# Designing a minibinder for inosine/xanthosine triphosphatase

A tyrosine stands out at this site on the inosine/xanthosine triphosphatase of Aliivibrio fischeri, offering both a ring to lean on and a hydroxyl for hydrogen bonding. We approach it with a 70-residue minibinder. Every structure and outcome here is computed, and none has been measured.

Our target: MKVIIASQNPAKIAAVESAFNLAFPNDTFSFEGVSVKSGVPDQPMSCEETKQGAINRVNNAKIKLPNCDYYVGLEAGIEGNSTFAWMIIDNGLTVGESRSSSLPLPPQVIDEVKKGKELGDVMDEQFNTDNIKQKGGAIGLLTNNLLTRTSVYQQALILALIPFLHPTRF

Our starting binder: MPMTEEEFFRRRREAQAARRRAAGVSDDDYSPADLFFAPYPYEDENGELVIDGHPPFTEEEREELRRIRQ

The predicted pose of the binder on its target:
Amino acid sequence: MKVIIASQNPAKIAAVESAFNLAFPNDTFSFEGVSVKSGVPDQPMSCEETKQGAINRVNNAKIKLPNCDYYVGLEAGIEGNSTFAWMIIDNGLTVGESRSSSLPLPPQVIDEVKKGKELGDVMDEQFNTDNIKQKGGAIGLLTNNLLTRTSVYQQALILALIPFLHPTRF
Amino acid sequence: MPMTEEEFFRRRREAQAARRRAAGVSDDDYSPADLFFAPYPYEDENGELVIDGHPPFTEEEREELRRIRQ
Repeated sequence: MKVIIASQNPAKIAAVESAFNLAFPNDTFSFEGVSVKSGVPDQPMSCEETKQGAINRVNNAKIKLPNCDYYVGLEAGIEGNSTFAWMIIDNGLTVGESRSSSLPLPPQVIDEVKKGKELGDVMDEQFNTDNIKQKGGAIGLLTNNLLTRTSVYQQALILALIPFLHPTRF
Repeated sequence: MPMTEEEFFRRRREAQAARRRAAGVSDDDYSPADLFFAPYPYEDENGELVIDGHPPFTEEEREELRRIRQ
């Protein structure tokens, strides 16, 4: 079965591979990333705008590479004082969706983001000054390494797979 | 005049954007709100592909920032 990821970011492709192989250990998958437009700003500023970005990526991937078995869209965004990502998985018959856990952001970070700065740049300026071996990205930093990014995105992708794990119930 | 911390990070952002463009990263895959993945894939000082987090400081950047913060 062929799984299309609506991004060529290797980390997003790897997260989807991990989630599918864990959820369907007896199936064989191939994975391919494709660059597509989200149709929303690069830094979505609401939960609804972020979800629409993920949906648009899935739809655009279907147009660009039609007749594949699964299409997966991931879109990160901000609402209020938190960042999160939407996961959309579509096999042409069923759509699964889930939102990741929300990561709360410090007020000083949110103040700069509301001025129009990009979240990654603000985090780099405020946190990434002395830690060149920071593994797990911002979630590792902000949780003092209690969580890793793999577990957060992998969890959200597995939750989005629920309708495909129980097709007679969804 | 000595370099300010603000100027240091401005230069770092510009260098990162230049590396992103040189690597051919599609604008469609750029996700500045996604703190769980690197803004673009890059090679570290050991030639290994980094796909998460932010690019590490170079040795020159670490030394300059230490001087700024003394």

Each step modifies the template, meaning the best design so far. Substituted residues always belong to the binder.

1. We begin with Ser31 to Asn and Ala33 to Ser, and the variant is predicted to outperform the template. Loop residue Ser31 only grazes the target, whereas Asn hydrogen-bonds to target Glu75 and the Ala76 backbone. In the second helix, Ser33 adds hydrogen bonds to target Gln43 and Thr83. Either substitution could be responsible, and both carry forward.

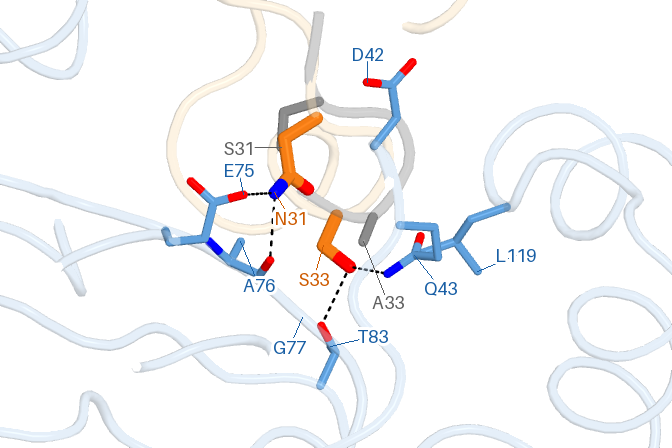
Ser31 to Asn and Ala33 to Ser near target Gln43, Glu75 and Thr83, with old side chains gray, new ones orange and target residues blue. In every panel, a dashed line is a polar contact in that particular model; the text counts only contacts that most of the models share.

2. Changing Ala38 to Glu and Pro41 to Ser is neutral for predicted binding. Loop position 38 keeps its backbone hydrogen bond to target Asn9 and its contact with Tyr153, trading Lys12 for Ala11. Strand position 41 has little contact to lose. The template stays.

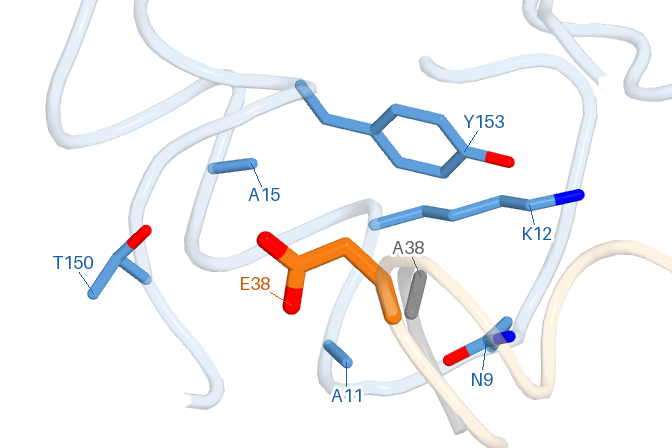
Ala38 to Glu beside target Asn9, Ala11, Lys12 and Tyr153.

3. The computed effect of Asp52 to Gln is neutral. This loop position has no stable partner in the template, while Gln reaches target Gln134 and Gly137. Contacts lost elsewhere may offset that gain, and we keep Asp.

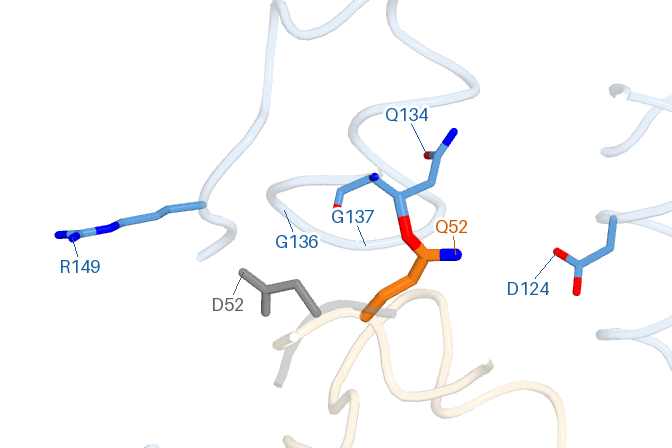
Asp52 to Gln near target Gln134 and Gly137.

4. Introduced together, Ala38 to Gly and His54 to Gln impair modelled binding. Gly loses the hold on target Asn9, Lys12 and Tyr153. Loop residue 54 exchanges hydrogen bonds to target Asp121 for others, and the binder shifts. Glycine may loosen its loop, but we cannot separate the substitutions, and neither is kept.

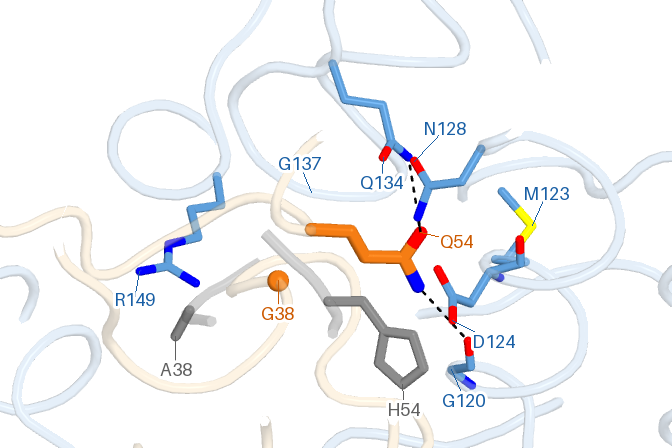
Ala38 to Gly and His54 to Gln with target Gly120, Asn128, Gln134 and Arg149.

5. After Asn31 to Tyr and Pro32 to Leu, predicted affinity is far lower. In the template, Asn31 bonds to target Glu75 and Ala76, while Pro32 rests against target Asp42 and Gln43. The variant cannot be placed reliably, so crowding by the larger side chains is only a guess. We discard both.

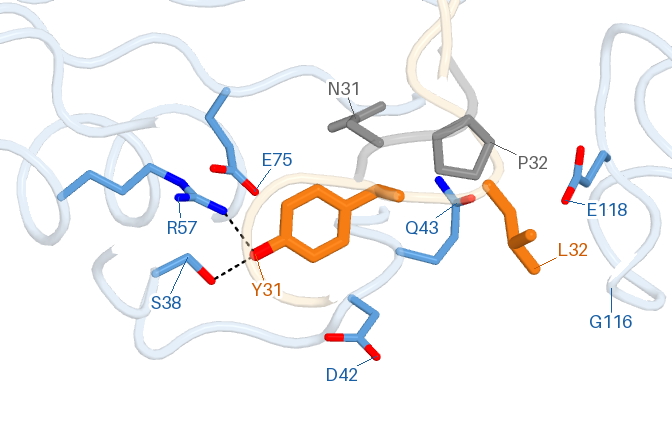
Asn31 to Tyr and Pro32 to Leu near target Asp42, Gln43 and Glu75.

6. Consider Phe37 to Gly, which lowers expected affinity. From the second helix, the ring nestles among target Ala76, Thr83, Phe84, Leu103, Val152 and Tyr153. With Gly, the binder moves and this position merely brushes target Leu119 and Gly120. Filling that largely hydrophobic pocket probably anchors the binder, so Phe stays.

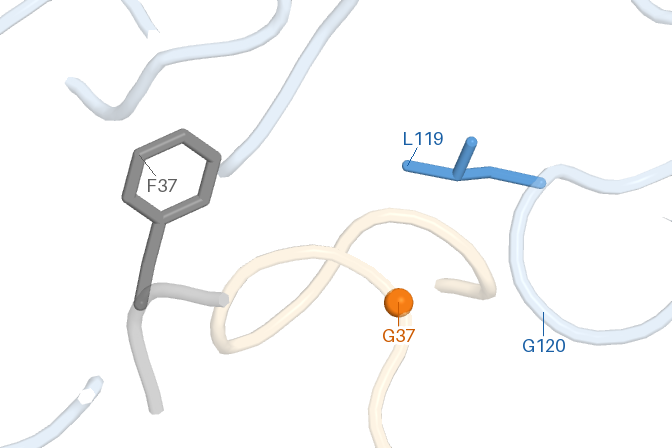
Phe37 to Gly near target Leu119 and Gly120, with the old binder overlaid on the new pose.

7. With Ala38 to Val and Pro55 to Tyr, the design roughly matches the template in predicted binding. Val still meets target Tyr153, though the backbone bond to Asn9 disappears. Loop position 55 only skims target Asp124 either way. Neither substitution is adopted.

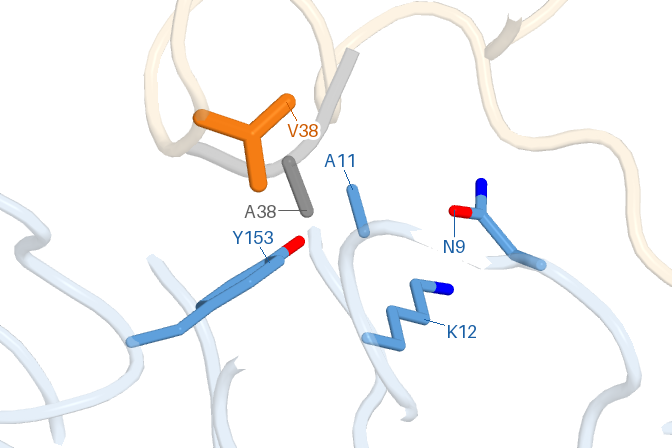
Ala38 to Val beside target Asn9, Ala11, Lys12 and Tyr153.

8. Changing Asp34 to Phe and Pro56 to Gln hurts predicted binding. Asp34, in the second helix, forms a salt bridge with target Lys12 and a hydrogen bond with Tyr153, while the binder's loop residue Pro56 touches target Thr129. No dependable pose emerges for the variant. Losing the charge pair is a plausible but unproven cause, and the template stands.

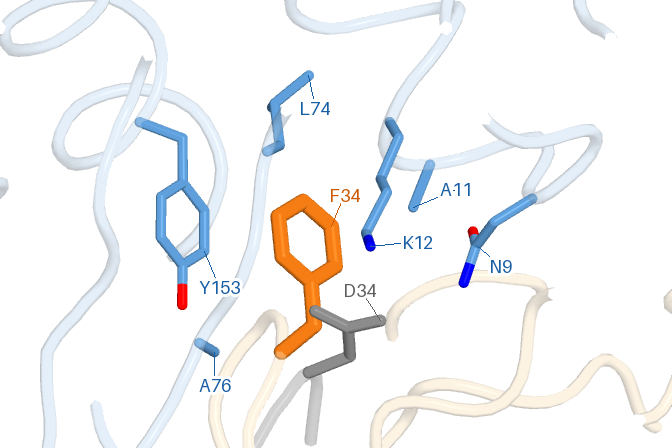
Asp34 to Phe near target Lys12 and Tyr153.

9. The computed effect of Met1 to Pro, Gln16 to Arg and Pro41 to Glu is a slight improvement. In the first helix, Arg16 replaces a hydrogen bond to target Asp121 with salt bridges to both Asp121 and Glu118. Position 41, previously almost unengaged, pairs with target Arg149, while position 1 makes no lasting contact. Complementary charges probably help, and all three carry forward.

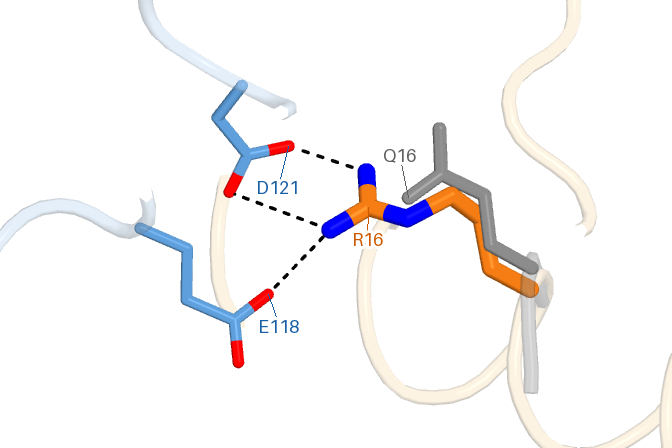
Gln16 to Arg with target Glu118 and Asp121.

10. In this template, Ala38 to Glu and Tyr40 to Trp impair modelled binding. The binder repositions, residue 38 loses target Asn9, Lys12 and Tyr153, and loop residue 40 leaves target Gln8, Asn9 and Pro10. Glu38 is tolerated alongside Ser41 in step 2, so repulsion from the binder's new Glu41 is one possibility. We drop the pair.

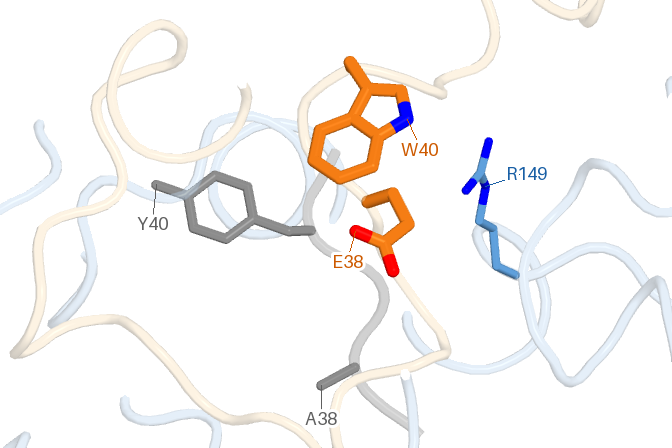
Ala38 to Glu and Tyr40 to Trp with target Arg149, the old binder overlaid on the new pose.

11. After Tyr40 to Trp and Pro55 to Val, predicted affinity is slightly higher. Trp lies against target Gln8, Asn9 and Pro10, though without tyrosine's hydrogen bond. Position 55 turns a glancing contact with target Asp124 into a backbone hydrogen bond. Trp alone therefore seems unlikely to explain step 10. Both join the template.

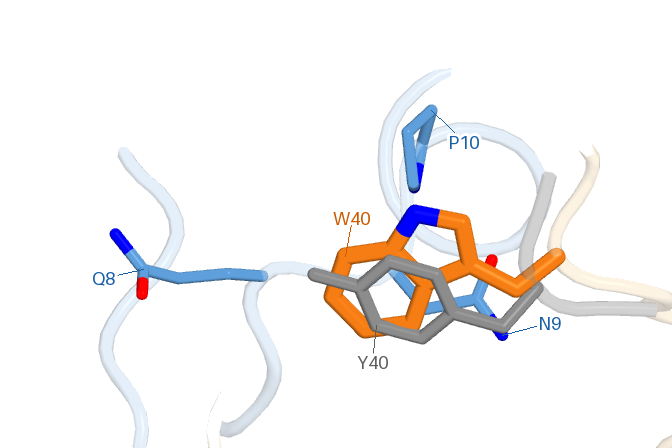
Tyr40 to Trp beside target Gln8, Asn9 and Pro10.

12. Consider Tyr42 to Phe, which raises expected affinity. Neither ring at this strand position steadily touches the target, so the contacts do not explain the gain. Phe carries forward.

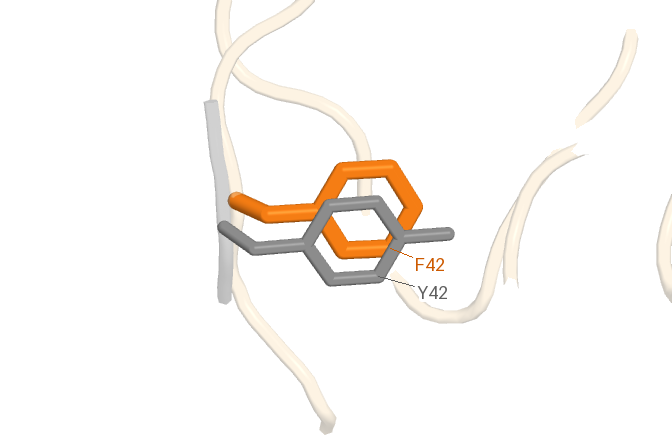
Tyr42 to Phe, with no target residue close enough to draw.

13. With Glu5 to Asn and Arg13 to Lys, the design is predicted to underperform the template. Both sit in the first helix. Lys preserves arginine's contact with target Glu118, but Asn gives up the salt bridge to target Lys117. That lost charge is the likelier cause, though contacts also change elsewhere. We keep neither.

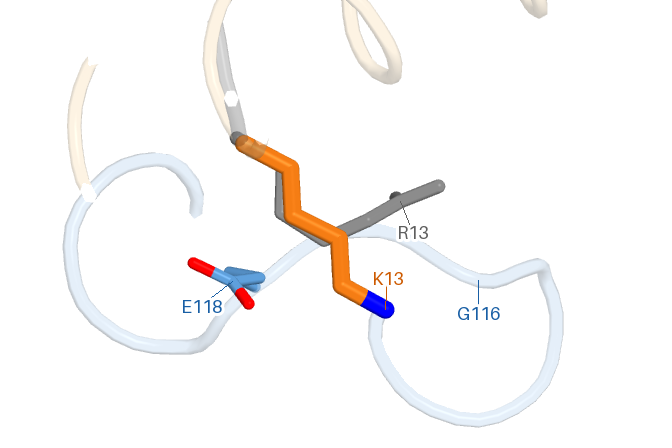
Arg13 to Lys near target Gly116 and Glu118.

14. Changing Phe9 to Tyr, Asn31 to Asp and Phe37 to Gly hurts predicted binding. In the first helix, Tyr9 retains contact with target Lys117 and Asp121 and adds a hydrogen bond to Glu125. The binder's Asp31 pairs with target Lys12 but sits near negatively charged Glu75. Gly again removes the pocket-filling ring, and the pose changes. Step 6 suggests that this loss contributes, and the template stays.

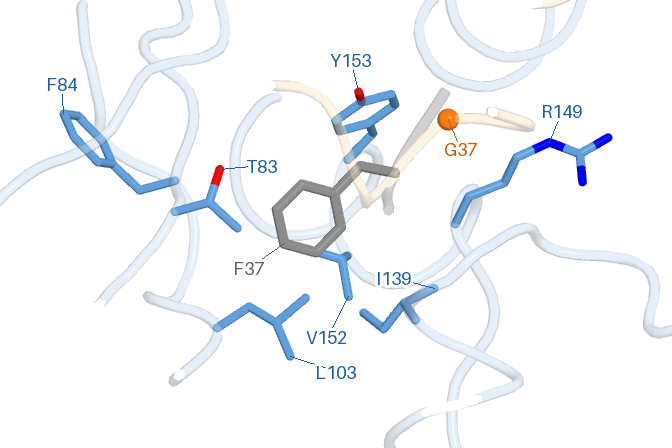
Phe37 to Gly among target Phe84, Leu103, Ile139, Val152 and Tyr153.

The best design is the template from step 12, predicted to bind far better than the start, with moderate confidence in its modelled interface: PPMTEEEFFRRRREARAARRRAAGVSDDDYNPSDLFFAPWEFEDENGELVIDGHVPFTEEEREELRRIRQ

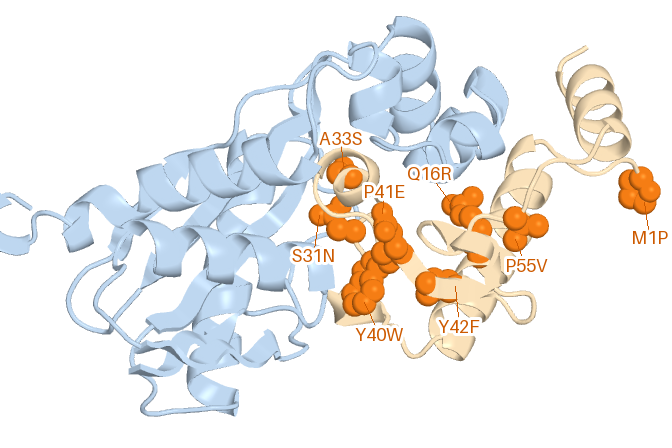
The final complex, with the target pale blue, the binder pale orange and side chains that differ from the start as orange spheres.

So what does this target want? The predictions favor a large hydrophobic side chain at binder position 37, in the pocket beside target Tyr153, with the binder's untested Phe36 covering neighboring hydrophobic surface. Around that core they favor compact polar groups: Asn31 facing target Glu75, introduced together with Ser33, and Asp34 facing target Lys12. An aromatic ring at position 40 suits target Gln8 through Pro10, and Phe is preferred at 42 for reasons that remain unclear.

Farther out, the predictions favor opposite charges: Glu5 for target Lys117, Arg16 for target Glu118 and Asp121, and Glu41 for target Arg149. They disfavor glycine at 37. Less certainly, because those substitutions come in combinations, they also disfavor bulky replacements at 31, 32 and 34, glycine at 38, and acidic residues at both 38 and 41.